# Designing an antibody against a DUF2283 domain-containing protein

How does an antibody grip a surface that is both acidic and greasy? At this site on a DUF2283 domain-containing protein, a strand carrying D52, D53 and E55 follows a nonpolar loop, P47 to A51, with another acid, D68, nearby. A binder must accommodate charge, backbone hydrogen bonding and hydrophobic packing together.

Target sequence: MIETVLDRENINNYLTLAKVIKTLPKQNVWTAYDAEADVLYINFHQPPLIADDSELADDDTLIRYQNDKIIGITILNVSQRSESSGL

Starting antibody Fv: VH: EVQLVESGGALVQPGRSLRLSCAASGFTSIVNIMHWVRQAPGKGLEWVSGIDERGITTGYADSVKGRFTISRDNAKNSLYLQVNSLRAEDTALYYCVKKGAVKYSETRSADVMAYWGQGTLVTVSS VL: DIVMTQFPLSLPVTPGEPASISCRSSQSLLLSNGNNRLDWYLQKPGQSPQLLIYLASNRFSGVPDRFSGSGSGTDFTLKISRVEAEDVGVYYCMQSLNGHTFGQGTRLEIK

Computed backbone of the complex, before any changes:
Amino acid sequence: MIETVLDRENINNYLTLAKVIKTLPKQNVWTAYDAEADVLYINFHQPPLIADDSELADDDTLIRYQNDKIIGITILNVSQRSESSGL
Amino acid sequence: EVQLVESGGALVQPGRSLRLSCAASGFTSIVNIMHWVRQAPGKGLEWVSGIDERGITTGYADSVKGRFTISRDNAKNSLYLQVNSLRAEDTALYYCVKKGAVKYSETRSADVMAYWGQGTLVTVSS
Amino acid sequence: DIVMTQFPLSLPVTPGEPASISCRSSQSLLLSNGNNRLDWYLQKPGQSPQLLIYLASNRFSGVPDRFSGSGSGTDFTLKISRVEAEDVGVYYCMQSLNGHTFGQGTRLEIK
């Protein structure tokens, strides 16, 4: 949760997030960033479902499954990724 | 190498409580899904409870719902099972179990109950 | 609830001979990706259970190739091509499609 007063730059980042969310196939998302692990958890259910299978993509993206249904995406090495130039 | 060591089992009277612990060691990287599985003397295996890697999502067998609480402390690599309102039918050897991710194709891994402790015995007798 | 039924419950075997253990579920364990949520375990005397086969047919690391799993849907089989003395124990199937449920076990003994 945000513990300090948001400045204009942070609000603009949330506005950018809103534009991206609108384009997603699953718009109800729950996220948690673990700074020590540098991992972003994205869950499509609240509370999160328990995975029984996973798929690791080439870009360090882990797709999590329960009974062959996608229940979330775990993004590894978040801070080490290149910035997108215009998506 | 992975090792799981359970503790906290005891001989207790019905209606009492115990806290079972499982100390995990030998893990090189990833905290994963953990479970408790029990085995009554001379009987088969029964799944009791499970918890996700972050400790947020839990599940329980119907026979223990409302009486047992699973938890974990990832900083200490420890799993816990609070067992309340114990009954004679809860008498069992309680195993700590860790899931492992095993590759079965180039991109897919299954979560399987790969690592088992030696168990801690709970005996409920009047 | 998914009921898991094993047969036989007791299996005396002469060393060097094959063995076959059957497991039946009350519901199909087959997923649309072709996987079956069915695993096999061995509990040797005085030991904790150990995983042998996962997703019906995949051998876990370190499991000898004399163990094989087959089947789909509701009917599954564990085969041991040549039983050795170290294979003695109780074999369990387990479904993980809806919760986790073990079969009642098959005791393999040397006769």

All structures and binding outcomes here are computed by a model, and none is measured in an assay. Numbering runs sequentially along each chain, and antibody residues are marked heavy or light. Each round mutates the parent sequence, the best design so far.

## Round 1: heavy T57D/T107S

With heavy T57D/T107S, predicted binding weakens. In the parent, heavy T57 in CDR-H2 touches target P48 and I50 and hydrogen-bonds to the P48 backbone, while heavy T107 in CDR-H3 pairs backbones with target L56. Aspartate may suit the nonpolar loop poorly, but the variant cannot be placed reliably, so its contacts are unknown.

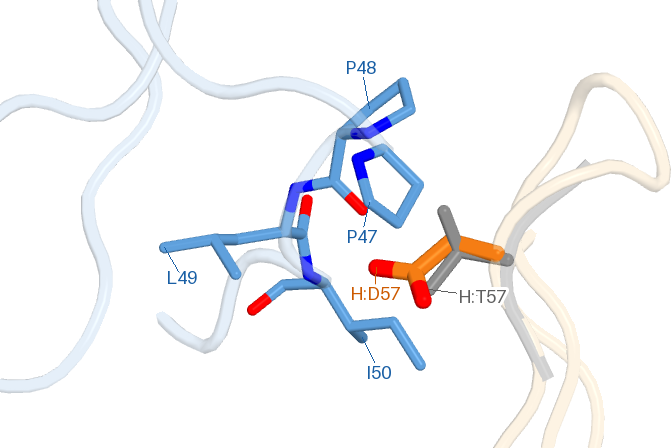
Heavy T57D beside target P47 to I50, with the old side chain gray, the new one orange and target residues blue. Throughout, dashed lines are the polar contacts of just the one model drawn; a bond that most other predictions lack is treated as absent in the text.

## Round 2: heavy Y104H/A110F

Here's what heavy Y104H/A110F does: it lowers predicted affinity. In CDR-H3, heavy Y104 rests against target D53 and hydrogen-bonds to it, while heavy A110 grazes target D52 and D53. Histidine may fall short or phenylalanine may crowd the strand; no dependable structure emerges to decide.

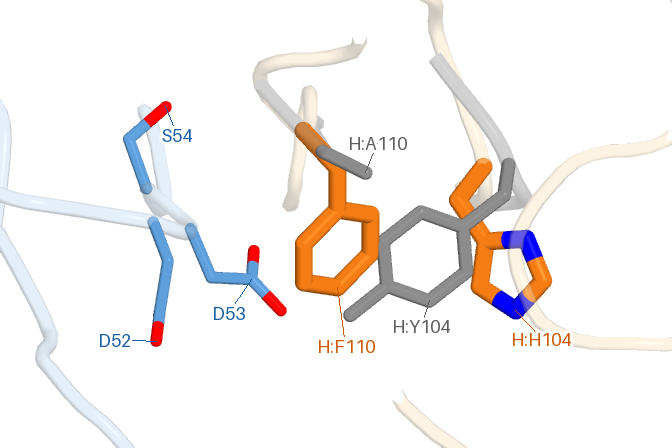
Heavy Y104H/A110F, overlaid on the parent's pose, near target D52, D53 and S54.

## Round 3: light R37L

Introducing light R37L lowers the binder's predicted affinity. This CDR-L1 arginine lies against target D52. The new arrangement is uncertain, but leucine plausibly costs a favorable positive charge beside that acid.

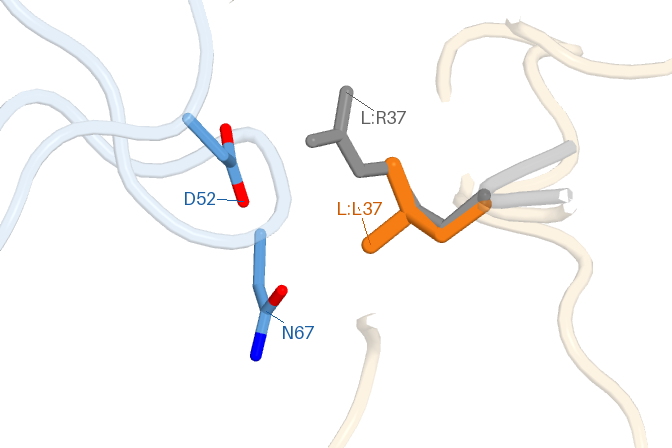
Light R37L with target D52 and N67.

## Round 4: heavy I33F/T107G/S109Y

Against the parent sequence, heavy I33F/T107G/S109Y likely loses on predicted binding. Heavy I33 in CDR-H1 contacts target I50, and heavy T107 and S109 pair with the backbone of target L56 and S54. Flexible glycine or the bulky rings could unsettle this fit, though the model gives no trustworthy complex.

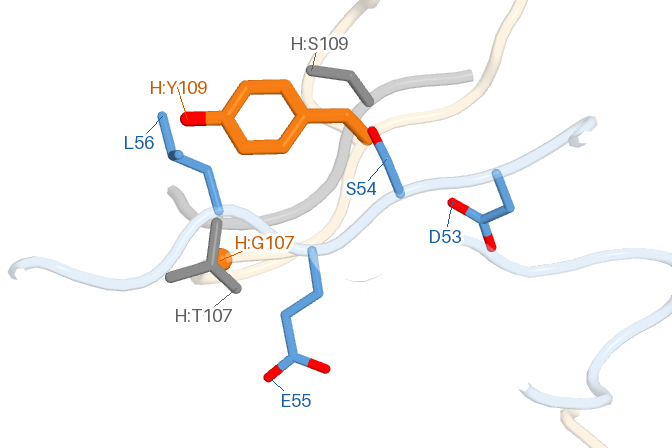
Heavy T107G/S109Y along target D53 to L56.

## Round 5: heavy Y104E

The heavy Y104E variant loses predicted affinity. A hydrogen-bond donor beside target D53 becomes a second negative charge. Repulsion is a reasonable inference, although the variant's position remains unresolved.

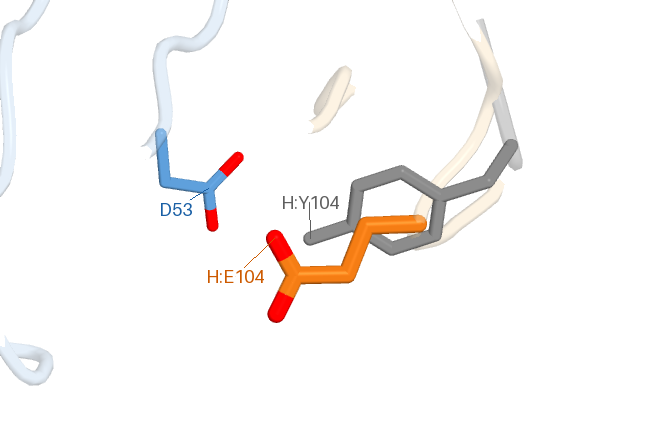
Heavy Y104E beside target D53.

## Round 6: heavy R54L

With heavy R54L, modelled binding weakens, and no clear binding mode remains. This CDR-H2 arginine only brushes target A32, so its contacts do not explain the loss.

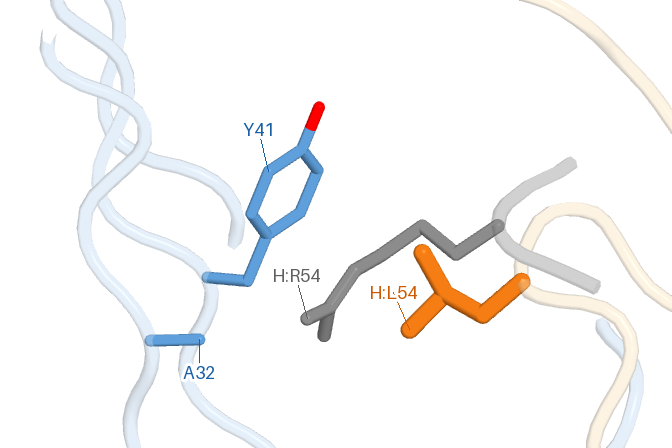
Heavy R54L near target A32 and Y41.

## Round 7: heavy T57D/D111F and light L31H

Heavy T57D/D111F with light L31H lowers computed affinity. Besides again putting an acid by the nonpolar loop, it replaces heavy D111, which pairs backbones with target D52, and light L31, which lies against target N67 and D68. With no reliable complex, the three effects cannot be separated.

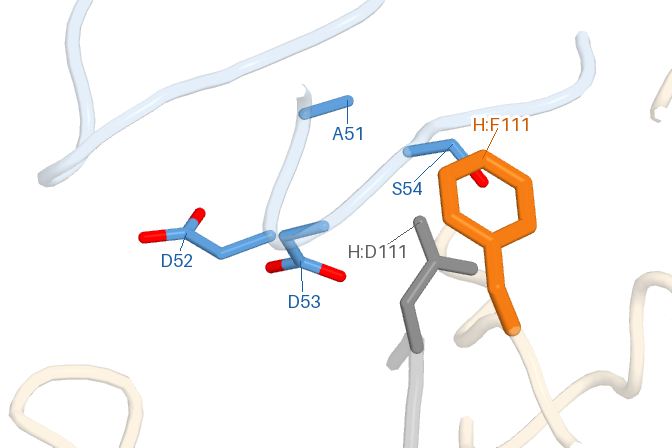
Heavy D111F beside target A51 to S54.

## Round 8: heavy R108S

Introducing heavy R108S reduces predicted affinity. This CDR-H3 arginine forms a salt bridge with target D53 and leans on target E55 and Y65. Serine has neither its charge nor its reach, a likely explanation even though the variant's contacts are undetermined.

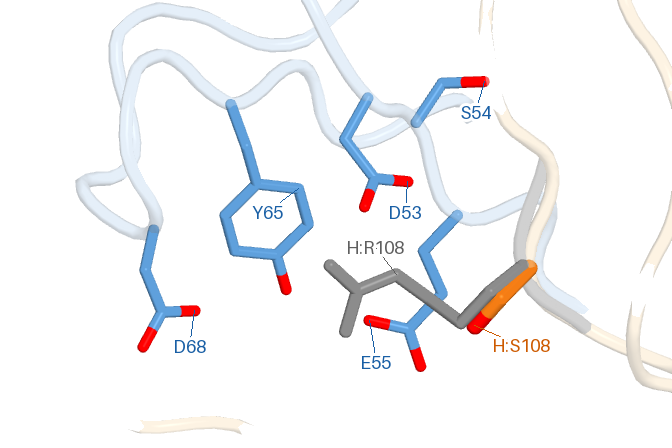
Heavy R108S, overlaid on the parent's pose, with target D53, S54, E55, Y65 and D68.

## Round 9: heavy Y104H/S109I and light L31I

Against the parent sequence, heavy Y104H/S109I with light L31I is predicted to lose. The mutations alter the partners of target D53, S54, and N67 and D68, respectively. Losing the tyrosine hydroxyl may matter again, but the complex is too uncertain to tell.

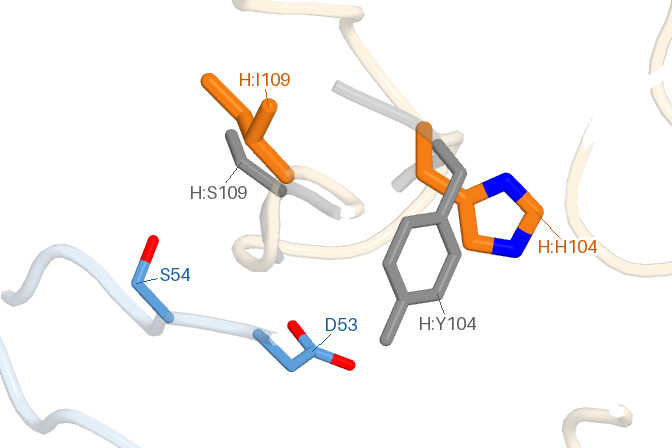
Heavy Y104H/S109I, overlaid on the parent's pose, near target D53 and S54.

## Round 10: heavy Y104N/A110T

The heavy Y104N/A110T variant loses modelled affinity and has no settled placement. Asparagine can donate a hydrogen bond, but may not reach target D53 as tyrosine does. Threonine also adds bulk near target D52 and D53.

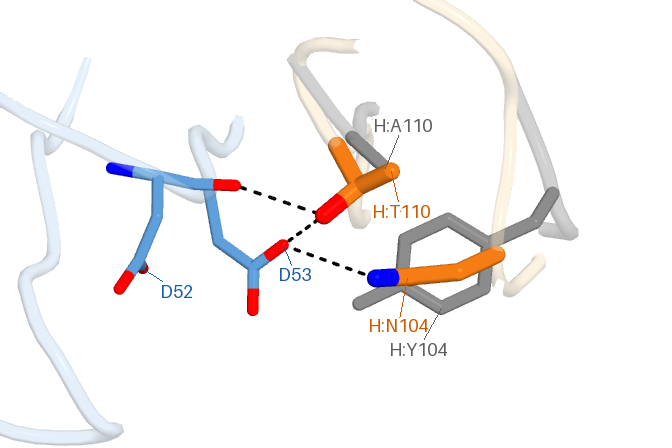
Heavy Y104N/A110T beside target D52 and D53.

## Round 11: heavy I56K/S109Y and light R37Y

With heavy I56K/S109Y and light R37Y, predicted binding weakens. Lysine replaces the CDR-H2 isoleucine touching target P48, one tyrosine enters the pairing with target S54, and another removes the charge beside target D52. That last change echoes round 3, but no credible structure identifies the cause.

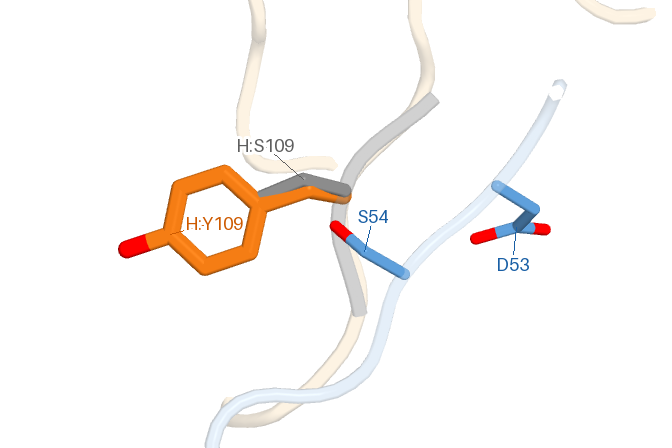
Heavy S109Y, overlaid on the parent's pose, near target D53 and S54.

## Round 12: heavy I56D and light R37K

Here's what heavy I56D with light R37K does: it raises predicted affinity. Heavy D56 still touches target P48. Where arginine simply lay against target D52, light K37 forms a salt bridge with it and hydrogen-bonds to target N67. Lysine may position the charge better, although neither mutation is tested alone. Both enter the parent sequence.

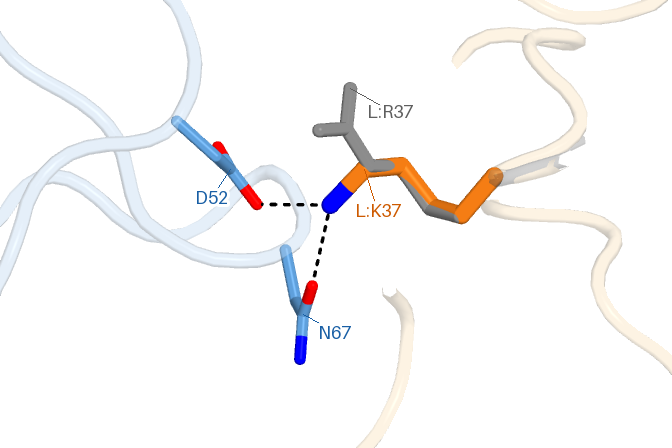
Light R37K with target D52 and N67.

## Round 13: heavy D52N/T57W/D111Y

Introducing heavy D52N/T57W/D111Y greatly raises predicted affinity. Heavy Y111 keeps the backbone bond to target D52, now covers target A51 through S54, and hydrogen-bonds to S54. Heavy W57 gives up threonine's bond to target P48 but lies against target L49 and I50. Heavy N52 in CDR-H2 makes only faint contact with target I50, less than the aspartate did.

Elsewhere, heavy I30 reaches target L62, heavy R54 meets target Y41, and heavy R108 adds a salt bridge to target D68, while light L31, S32 and N33 each lose a contact with that acid. Broader packing and two fewer negative charges facing an acidic site plausibly share the credit. All three mutations carry forward.

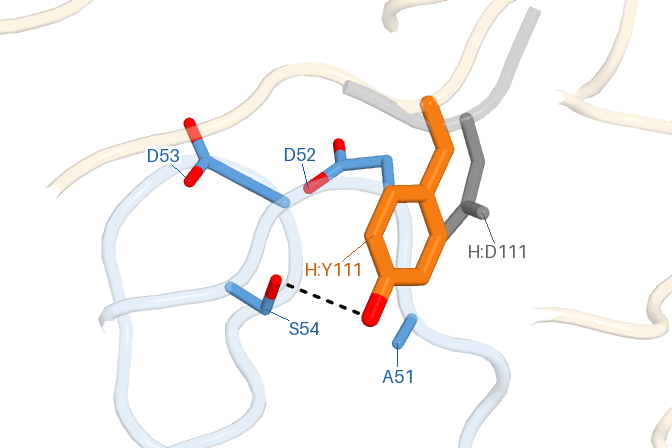
Heavy D111Y beside target A51 to S54.

## Round 14: heavy K99F

Against the parent sequence, heavy K99F likely wins on predicted binding. The lysine, at the base of CDR-H3, has no consistent target contact, and phenylalanine only grazes target A51. So little contact hardly explains the gain; the ring might support the loop. Heavy K99F joins the parent sequence.

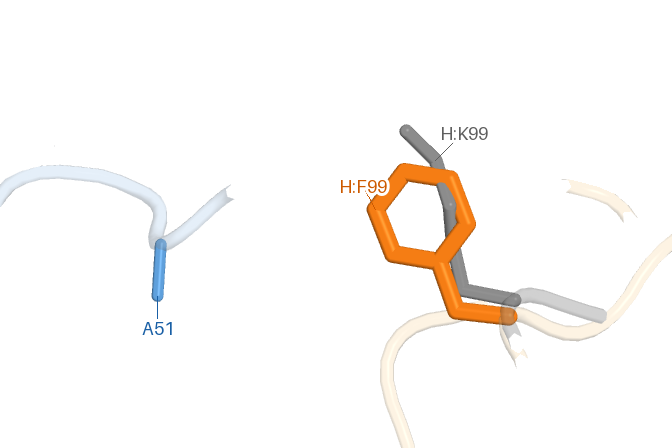
Heavy K99F near target A51.

## Round 15: heavy Y111V and light N33K

The variant with heavy Y111V and light N33K loses much of its predicted affinity. Valine retains the backbone bond to target D52 and contact with D52 and D53, but loses A51 and S54. Light K33, in CDR-L1, trades asparagine's hydrogen bond to target D68 for a backbone one, with no salt bridge. Added contacts from light L31 and K37 apparently fail to compensate.

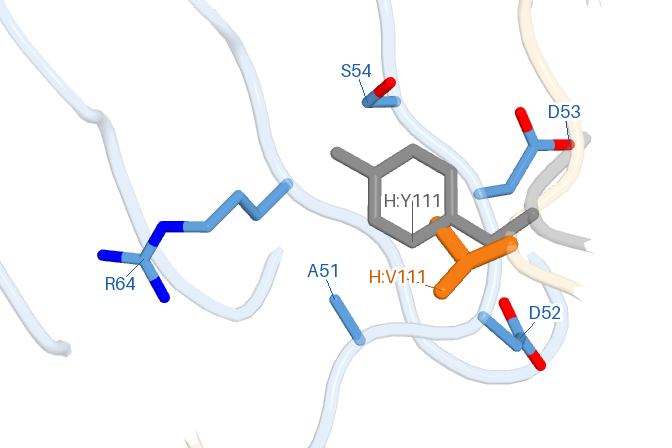
Heavy Y111V with target A51 to S54 and R64.

## Round 16: heavy I33K/R54L/D56F

With heavy I33K/R54L/D56F, predicted binding weakens sharply. In the parent, heavy I33 contacts target I50 and A51, heavy R54 contacts target A32 and Y41, and heavy D56 contacts target P48. Burying lysine could be costly, and heavy R54L was already unfavorable alone, but the variant cannot be positioned with confidence.

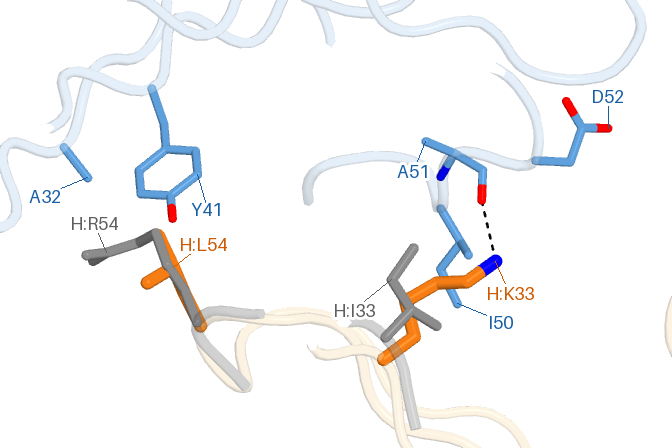
Heavy I33K/R54L with target A32, Y41, I50, A51 and D52.

## Round 17: heavy I33F/S109E/Y111M

Heavy I33F/S109E/Y111M lowers computed affinity steeply. Heavy E109 and M111 keep their backbone bonds, but methionine touches only target D52, and glutamate brings negative charge to an acidic strand. Heavy F33 keeps target I50 but loses A51. Heavy I30 loses target L62 and L76, and heavy W57 loses target L49, while CDR-L1 regains hydrogen bonds to target N67 and D68. As in round 15, backbone pairing seems insufficient without the surrounding packing.

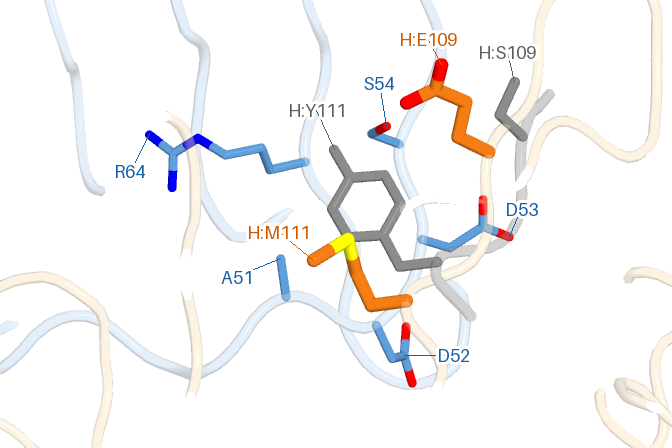
Heavy S109E/Y111M with target A51 to S54 and R64.

## What this target wants

The best design comes from round 14 and carries heavy D52N/I56D/T57W/K99F/D111Y and light R37K. It is predicted to bind far better than the starting antibody, with moderate confidence in the modelled interface.

Final sequence: VH: EVQLVESGGALVQPGRSLRLSCAASGFTSIVNIMHWVRQAPGKGLEWVSGINERGDWTGYADSVKGRFTISRDNAKNSLYLQVNSLRAEDTALYYCVKFGAVKYSETRSAYVMAYWGQGTLVTVSS VL: DIVMTQFPLSLPVTPGEPASISCRSSQSLLLSNGNNKLDWYLQKPGQSPQLLIYLASNRFSGVPDRFSGSGSGTDFTLKISRVEAEDVGVYYCMQSLNGHTFGQGTRLEIK

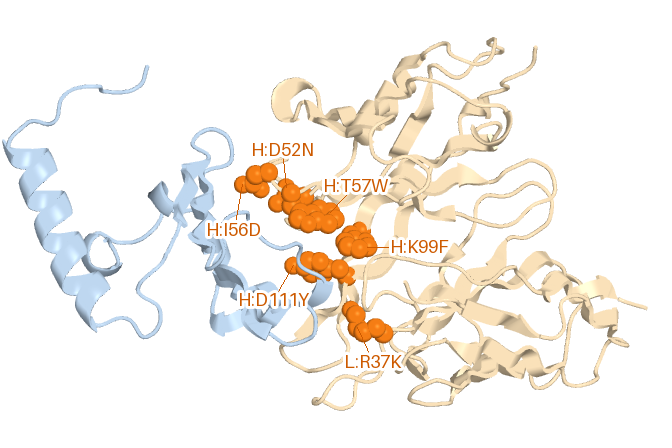
The final complex, with the target pale blue, the binder pale orange and side chains that differ from the start as orange spheres.

The predictions favor a CDR-H3 that pairs backbones with the target strand through heavy T107, S109 and Y111. Around this pairing, they favor long donors and positive charges: heavy Y104 at target D53, heavy R108 at target D53 and D68, and light K37 at target D52. Tyrosine at heavy 111 supplies both a broad ring and a hydrogen bond to target S54. Light L31, N33 and L97 hold the target's N67 and D68 loop.

For the nonpolar surfaces, the favored arrangement puts heavy I33 and W57 on target L49 to A51, and heavy I30 on target L62 and L76. Heavy R54 and F99 are supported by single mutations, though the reasons are less clear.

The predictions discourage an acid at heavy 104, serine at heavy 108, and leucine at heavy 54 or light 37. Less certainly, since these appear only in combinations, they also discourage aspartate at heavy 57, lysine or phenylalanine at heavy 33, larger side chains at heavy 109 and 110, and valine or methionine in place of heavy Y111.